Interviewer: The target is a DUF192 domain-containing protein from an Actinomycetes bacterium: MTPSVVLEPGGVVLATRVRRARTLRERTRGLVGAPELVPGECLWIERPAHSLPGDAVHTFGMRYAVDVLFCDRDGGVRHVIHGLRPGRVSRFVPGARYVLELPAGTLDNDLAPGGRIIID

The starting binder is a nanobody: QVQLQESGGGLVQAGGSLRLSCAASGRTDSIIVMGWFRQAPGKEREFVATILWGGRTTYYTDSVKGRFTISRDNAKNTVYLQMNSLKPDDTAVYYCAALARAGGRVSEPEKYNYWGQGTQVTVSS

The predicted pose of the binder on its target:
């Protein structure tokens, strides 16, 4: 069993497979040129401790929308984007240490900032 | 593809204890969450407790916190519900359930893919 990515409170299982963006190239490209996320999969992107304007999430070159969570070091959800469409750029989210990208529609409409991501 | 078999239900006096077991068989590698729901006559099925199959994270409905403990046996594909300090309000049919798809909350019964046939727990005054 691979670890699950879970949103607290309430135990929302977001993903059971995690694709990581490790190199600078991978972090910059995100999902561009990579296989499309399948249900139950997420892309995990680490971000520098010092957030810079160039660290915004973008979807240029993508063919599908994604749900996006911006998380601080402790897993606290700072910002949520439902269905970020191709050809967009997100606002800069101060304090975000990693970003999760999920198939569009994975996040419930009642999701609000203030939840916490755990890895089990 | 996954079969769930409950055991351990019965009649117990208030203040007593009971341990439920649920054995999973079949395609158990697809299970993400296992746990327990309960249904009293005339009421909707209620979340009781769940455990993430790959880890140790557990969830409980408020009314059972501190009294019930969910656990699992990795070698047997089995989850347990230890129910202590039982109250008449705990009387219900207890169902084992397994979630095999990501998405949704662990407390939402409509998200669960597999269900056992249930075991009766009756707590007398």
């Amino acid at each position: 069993m691979t670890p699950s990515v879970v949103l607290e409170p309430g135990g929302v299982v977001l993903a059971t497979r995690v694709r990581r963006a490790r190199t600078l190239r991978e972090r910059t490209r995100g999902l561009v040129g990579a296989p499309e996320l399948v249900p139950g999969e997420c892309l995990w992107i680490e971000r520098p401790a010092h957030s810079l304007p160039g660290d915004a999430v973008h979807t240029f070159g993508m063919r599908y929308a994604v749900d996006v969570l911006f998380c601080d070091r402790d897993g606290g959800v700072r910002h949520v984007i439902h269905g970020l469409r191709p050809g967009r750029v997100s606002r800069f989210v101060p304090g975000a240490r990693y970003v999760l990208e999920l198939p569009a529609g994975t996040l419930d409409n009642d999701l609000a900032p203030g939840g916490r991501i755990i890895i089990d | 593809q996954v079969q769930l078999q409950e055991s351990g239900g019965g009649l117990v006096q208030a203040g007593g204890s009971l341990r439920l077991s649920c054995a999973a068989s079949g395609r158990t590698d697809s299970i993400i969450v296992m746990g327990w729901f309960r249904q009293a006559p005339g009421k909707e099925r209620e979340f009781v407790a769940t455990i993430l199959w790959g880890g140790r994270t557990t969830y409980y409905t408020d009314s059972v916190k501190g009294r019930f403990t969910i656990s699992r046996d990795n070698a047997k594909n089995t989850v347990y519900l230890q129910m202590n300090s039982l109250k008449p309000d705990d009387t219900a049919v207890y169902y084992c359930a397994a979630l095999a798809r990501a998405g949704g909350r662990v407390s939402e019964p409509e998200k669960y893919n597999y269900w056992g046939q249930g075991t009766q727990v009756t707590v007398s005054s």

Where do they meet?

Designer: Mainly along the target's strands, around Glu8, Val13 and Asp120, and on adjoining loops. The binder's CDR2 loop hydrogen-bonds to target Glu8 and Asp120, while CDR3 pairs backbone to backbone with target Gly11 and Val13. Numbering is sequential along each chain, with no antibody scheme. All structures and binding effects here are computed predictions, not laboratory measurements.

Interviewer: Take the candidate Thr57→Tyr, in CDR2. Is it predicted to be better, worse or a tie?

Designer: A tie, so the starting design remains the current lead. Tyrosine keeps the backbone hydrogen bond to target Asp120 and trades threonine's side-chain bond there for one to Glu8, also packing against target Val6, Gly11 and Ile118. But binder Gly55, Tyr59 and Gly104 lose hydrogen bonds, so gains and losses may cancel.

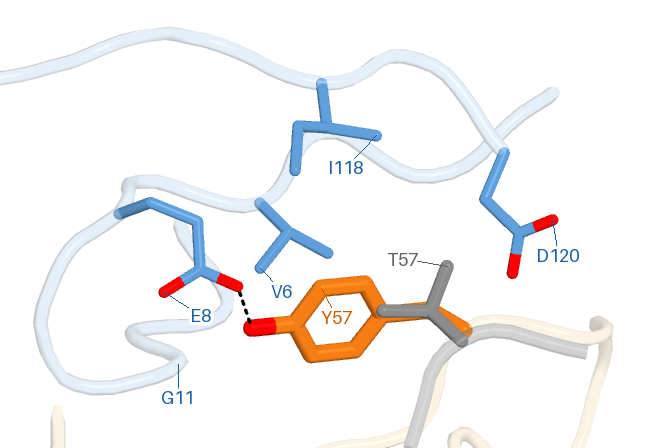
Thr57→Tyr beside target Val6, Glu8, Gly11, Ile118 and Asp120, with the old side chain gray, the new one orange and target residues blue. Here and below, any dashes link polar atoms that lie close in one sampled model; the discussion ignores those that don't recur across predictions.

Interviewer: Would Gly104→Val, in CDR3, be a step backward?

Designer: No, a predicted step forward, and it becomes the current lead. Glycine's backbone bond to target Val13 goes, and valine only grazes target Gly11, Val12 and Val13. Binder Val106 shifts its backbone bond from target Gly11 to Gly10. These contacts don't explain the gain, though valine may usefully stiffen the loop.

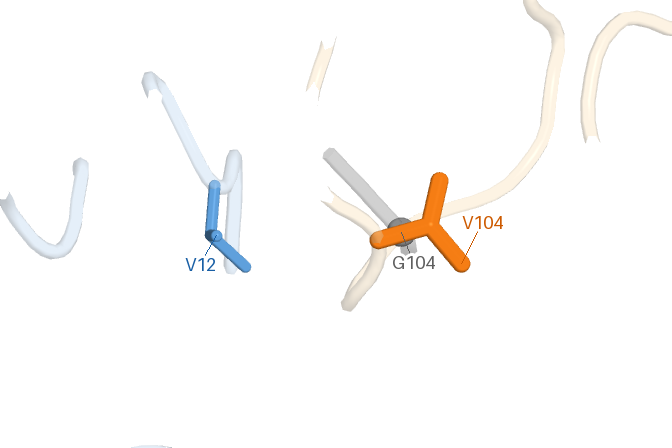
Gly104→Val beside target Val12.

Interviewer: Is Thr57→Ala a gain-of-affinity mutation?

Designer: No, it reduces predicted affinity. Alanine keeps the backbone bond to target Asp120 but has no hydroxyl for the side-chain bond. A salt bridge in the current lead, from binder Arg105 to target Asp110, also goes. Tyrosine found another acidic partner and alanine cannot, which suggests this position benefits from a hydrogen-bond donor.

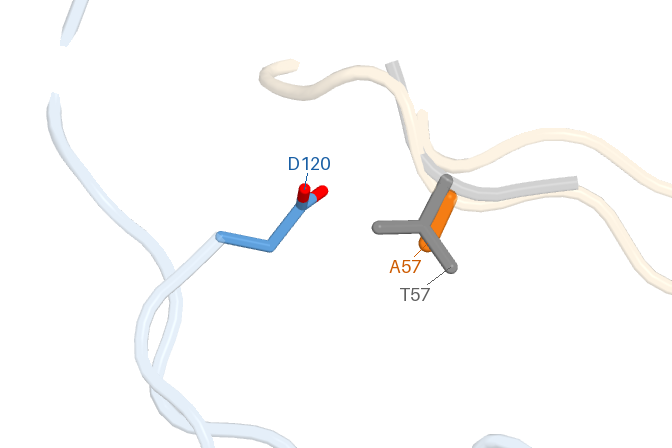
Thr57→Ala beside target Asp120.

Interviewer: Is the interaction likely to be reinforced by Gly55→Pro, in CDR2?

Designer: No, it is predicted to be badly undermined. Proline touches target Ser4 and Asp120, but lacks the backbone NH with which glycine can bond to Asp120. Binder Leu52, Arg56 and Thr57 also lose contacts with that aspartate, and binder Glu108 nears the like charges of target Asp108 and Asp110. The rigid ring probably distorts the whole turn.

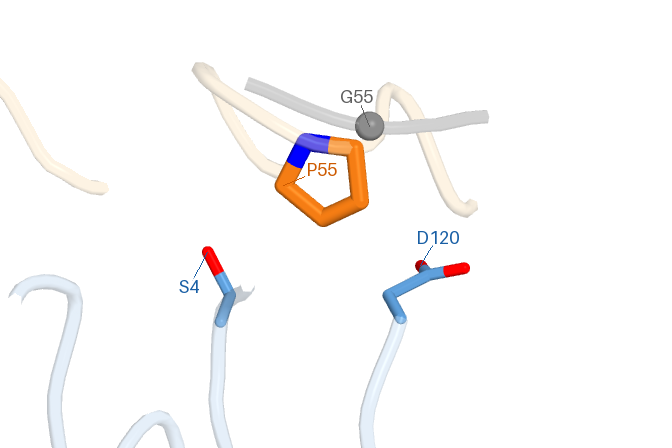
Gly55→Pro beside target Ser4 and Asp120.

Interviewer: How does Arg101→Tyr, in CDR3, affect the bound state?

Designer: The modelled bound state is strongly destabilised. Neither residue makes steady contact with the target, and although binder Arg105 loses its salt bridge, the contacts don't account for so large a drop. Arg101 may support the loop's shape, or its charge may suit this acidic surface.

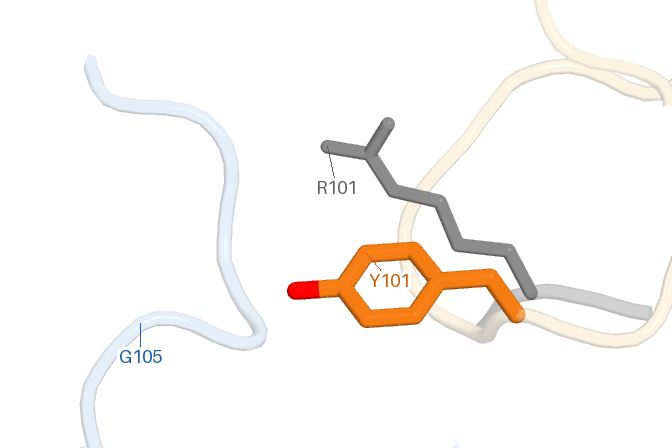
Arg101→Tyr near target Gly105.

Interviewer: Better, worse or a tie for Gly103→Met, also in CDR3?

Designer: Worse, by prediction. Methionine keeps the backbone bond to target Val13 and adds packing against target Pro39 and Thr106. Around it, binder Val104 gains a backbone bond to target Val13, binder Val106 switches back to target Gly11, and the Arg105 salt bridge disappears. A side chain here may push the loop into a less favorable arrangement.

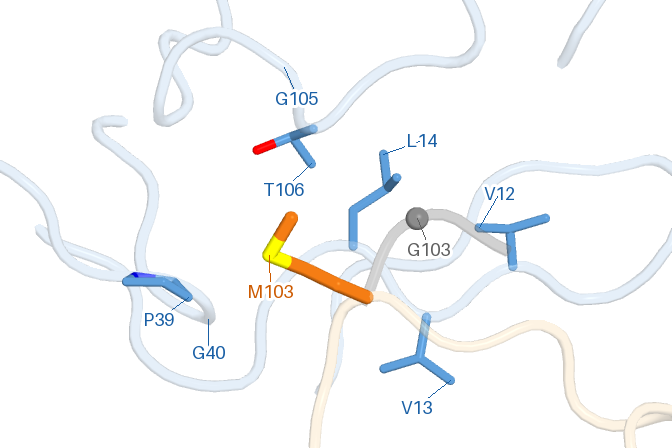
Gly103→Met among target Val12, Val13, Leu14, Pro39, Gly40 and Thr106.

Interviewer: Would Leu52→Phe, in CDR2, set the binder back?

Designer: Yes, predicted binding worsens sharply. Leucine rests against target Val13 and Asp120. With phenylalanine, the complex can't be placed reliably, so there are no new contacts to trust. The ring may be too bulky for that space.

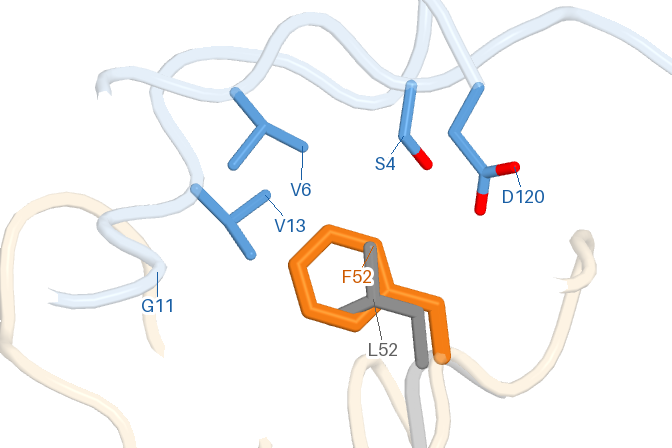
Leu52→Phe with target Ser4, Val6, Gly11, Val13 and Asp120.

Interviewer: Does Ala102→Tyr, in CDR3, gain affinity?

Designer: Yes, predicted affinity improves, and this candidate becomes the current lead, keeping Val104. Alanine touches just target Leu14. Tyrosine spreads across target Val13, Ala15, Thr16, Pro39 and Gly40, and hydrogen-bonds to Thr16. A broad ring with a polar tip seems well suited to this mostly nonpolar patch.

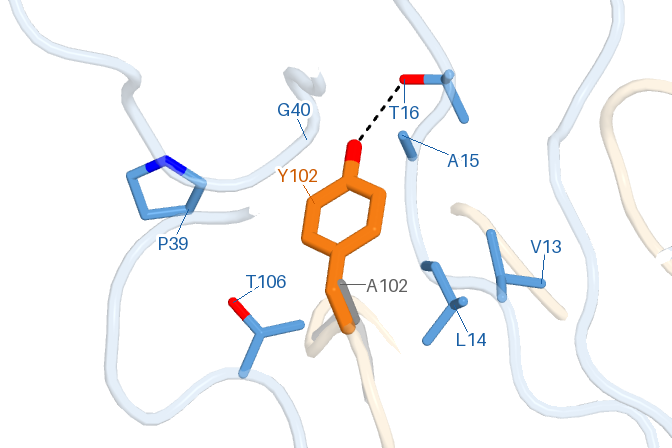
Ala102→Tyr among target Val13, Leu14, Ala15, Thr16, Pro39, Gly40 and Thr106.

Interviewer: Is Arg105→Leu, further along CDR3, likely to reinforce the interaction?

Designer: No, the prediction leaves it much as it is, so arginine stays. The salt bridge to target Asp110 gives way to packing against target Gly10, Val12 and Leu111. Hydrophobic contact apparently compensates, which also cautions against blaming earlier losses on that bridge alone.

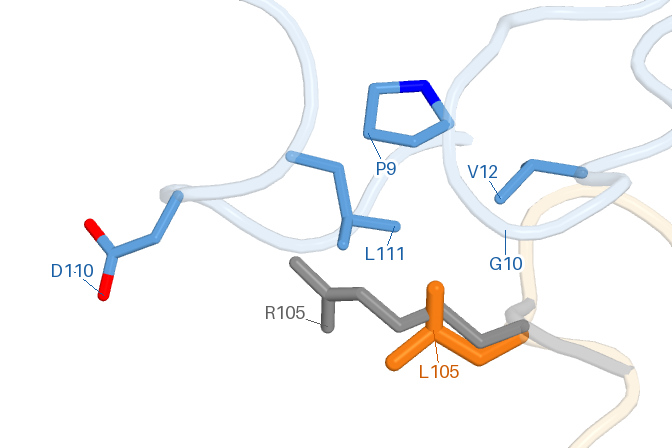
Arg105→Leu beside target Pro9, Gly10, Val12, Asp110 and Leu111.

Interviewer: What does Gly54→Asn, in CDR2, do to the bound state?

Designer: Its computed stability is essentially unaltered. Glycine lightly brushes target Met1, Thr2 and Asp120, and asparagine brushes only Met1. Binder Leu52 loses its packing on target Val6 and Val13, and binder Gly55 its bond to Asp120, at no evident cost.

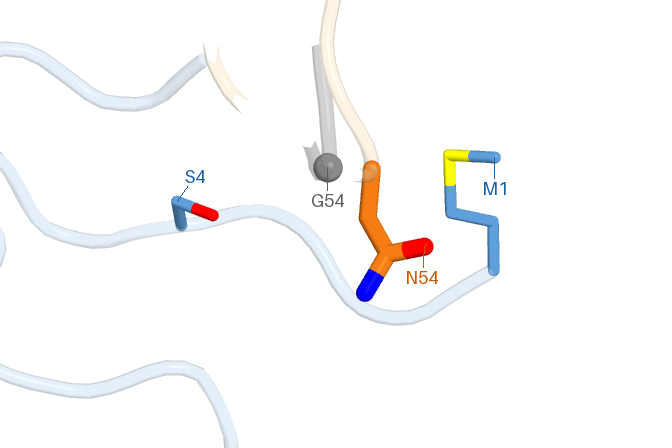
Gly54→Asn near target Met1 and Ser4.

Interviewer: And Gly54→Ile: better, worse or a tie?

Designer: A predicted tie. Isoleucine makes firmer contact than glycine, with a backbone bond to target Ser4 and packing against target Thr16. However, binder Leu52 leaves target Val6 and the Gly55 bond goes again, perhaps offsetting that.

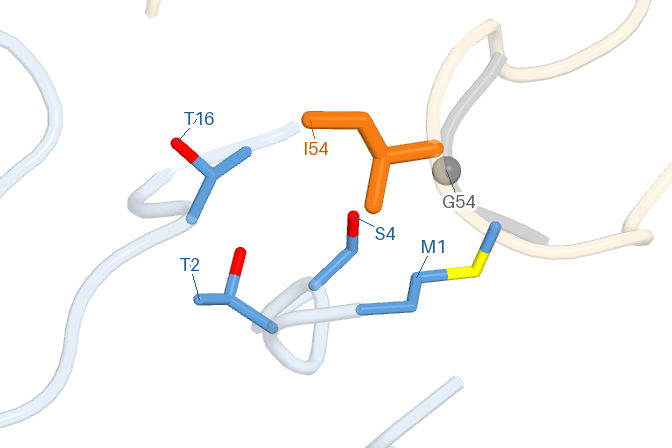
Gly54→Ile near target Met1, Thr2, Ser4 and Thr16.

Interviewer: Would Asp29→Ser, in CDR1, be a step backward?

Designer: No, in the model it is more like standing still. Neither residue touches the target steadily, so this negative charge is probably too far away to matter.

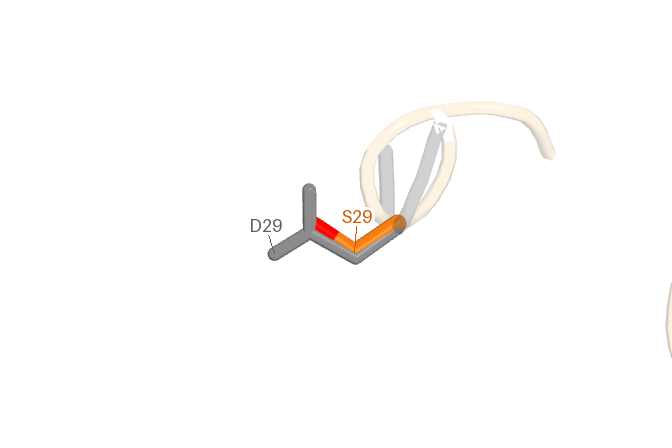
Asp29→Ser, with no target residue close enough to draw.

Interviewer: Is Lys111→His, in CDR3, a gain-of-affinity mutation?

Designer: No, predicted affinity is about unchanged. Lysine forms a salt bridge with target Asp108, while the shorter, usually neutral histidine makes no lasting contact. The bridge seems to contribute little, as is common where water competes for the charges.

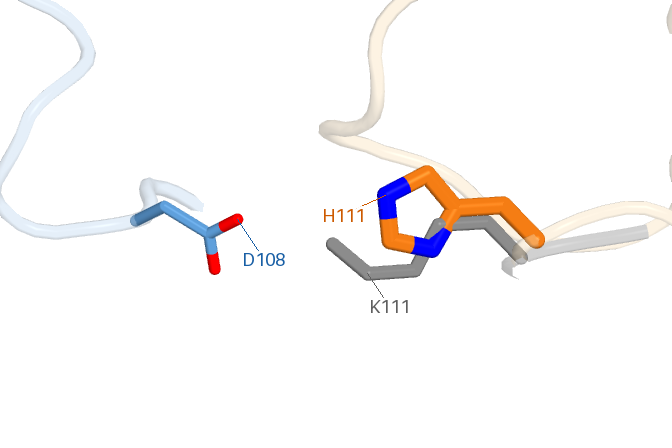
Lys111→His near target Asp108.

Interviewer: Might Arg56→His, in CDR2, strengthen the interaction?

Designer: No, it is expected to stay about the same. Arginine only skims target Asp120 in the current lead. Histidine makes a backbone bond to it, while binder Gly55 loses its own and Leu52 leaves target Val6. That looks like a reshuffling of similar contacts.

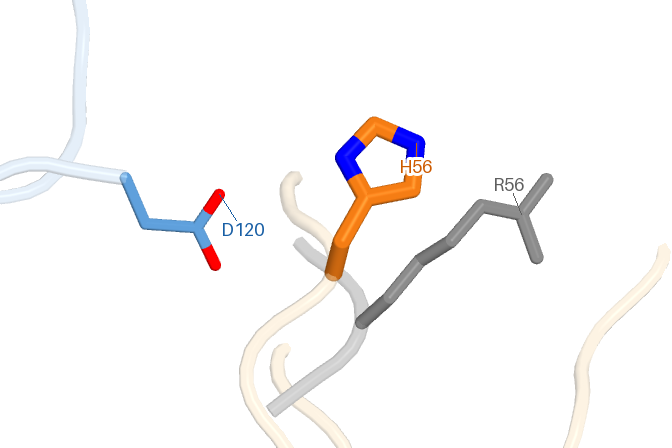
Arg56→His beside target Asp120.

Interviewer: How would you characterise the impact of Tyr102→Arg on the bound state?

Designer: The modelled complex is destabilised. Arginine touches target Val13, Leu14 and Gly40, but gives up Ala15, Pro39 and Thr16, including the hydrogen bond. Since both alanine and arginine trail tyrosine, the flat ring and its hydroxyl probably matter more than length.

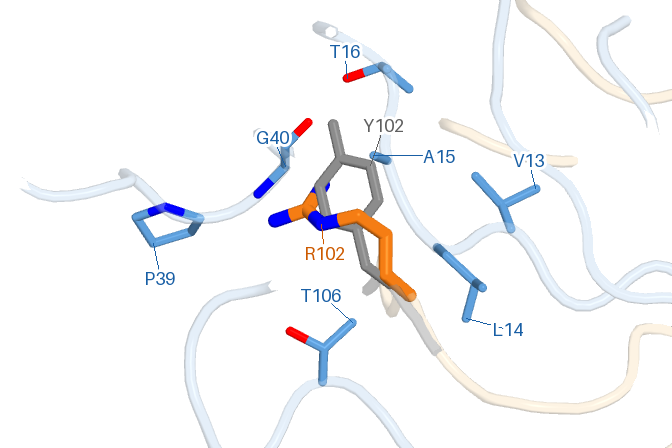
Tyr102→Arg among target Val13, Leu14, Ala15, Thr16, Pro39, Gly40 and Thr106.

Interviewer: Which tag fits Gly54→Phe: better, worse or tie?

Designer: The prediction is a tie. Like isoleucine, phenylalanine replaces glycine's faint contacts with a backbone bond to target Ser4 and packing on target Thr16, with the same losses at binder Leu52 and Gly55. There seems to be room for a ring, but no net reward.

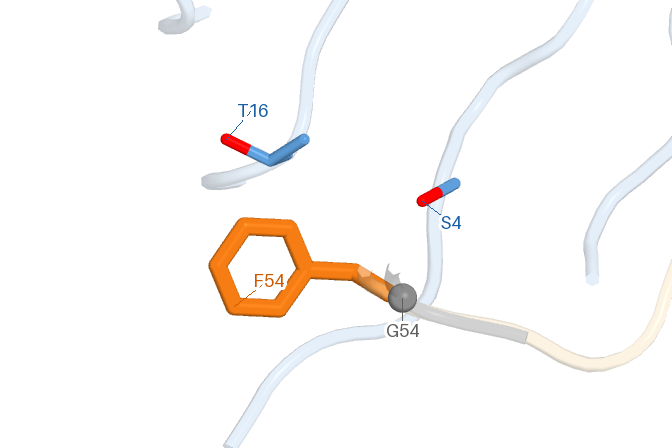
Gly54→Phe near target Ser4 and Thr16.

Interviewer: Would Gly54→Thr lose ground?

Designer: No, predicted binding holds about level, and glycine stays. Threonine just grazes target Ser4, with those same losses at binder Leu52 and Gly55. Polar, branched and aromatic residues all tie here, suggesting a tolerant position at the interface's edge.

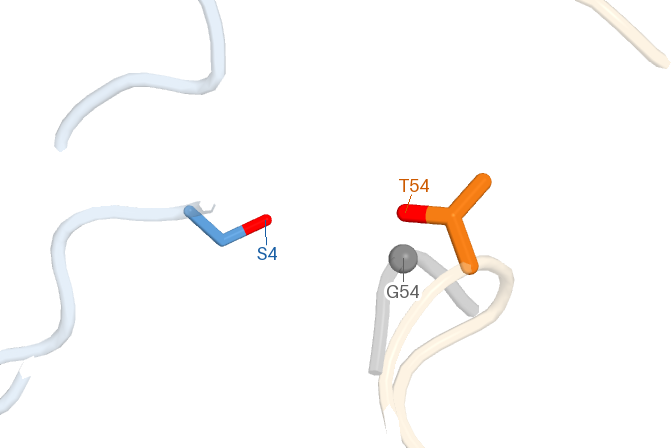
Gly54→Thr near target Ser4.

Interviewer: Which design comes out best overall?

Designer: The one carrying Gly104→Val and Ala102→Tyr. It is predicted to bind far better than the starting nanobody, with moderate confidence in the modelled interface. Its sequence is: QVQLQESGGGLVQAGGSLRLSCAASGRTDSIIVMGWFRQAPGKEREFVATILWGGRTTYYTDSVKGRFTISRDNAKNTVYLQMNSLKPDDTAVYYCAALARYGVRVSEPEKYNYWGQGTQVTVSS

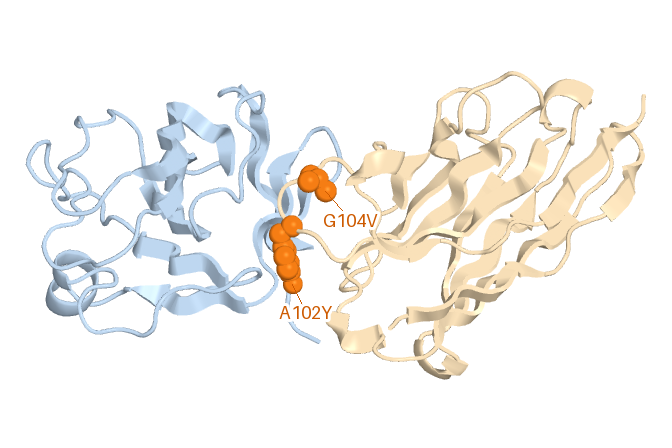
The whole final complex, with the target pale blue, the binder pale orange and the side chains that differ from the start as orange spheres.

Interviewer: So what does this target want from a binder?

Designer: The predictions favor a grip from both CDR2 and CDR3. In CDR3, they favor tyrosine at 102 to cover the target's patch around Thr16 and Pro39, and glycine at 103, its backbone paired with target Val13. Valine at 104 and arginine at 101 are preferred too, for less clear reasons. In CDR2, they favor leucine at 52 against target Val6 and Val13, glycine at 55, and a hydroxyl-bearing residue at 57 for target Asp120 or Glu8. Binder Tyr59 also bonds to target Glu8, though it is never varied.

Binder positions 29, 54, 56, 105 and 111 tolerate the replacements tried, and neither salt bridge looks essential. The predictions argue against phenylalanine at 52, proline at 55, alanine at 57, tyrosine at 101, arginine at 102 and methionine at 103. Above all, they favor adding contact where it leaves the neighbouring backbone bonds and packing intact.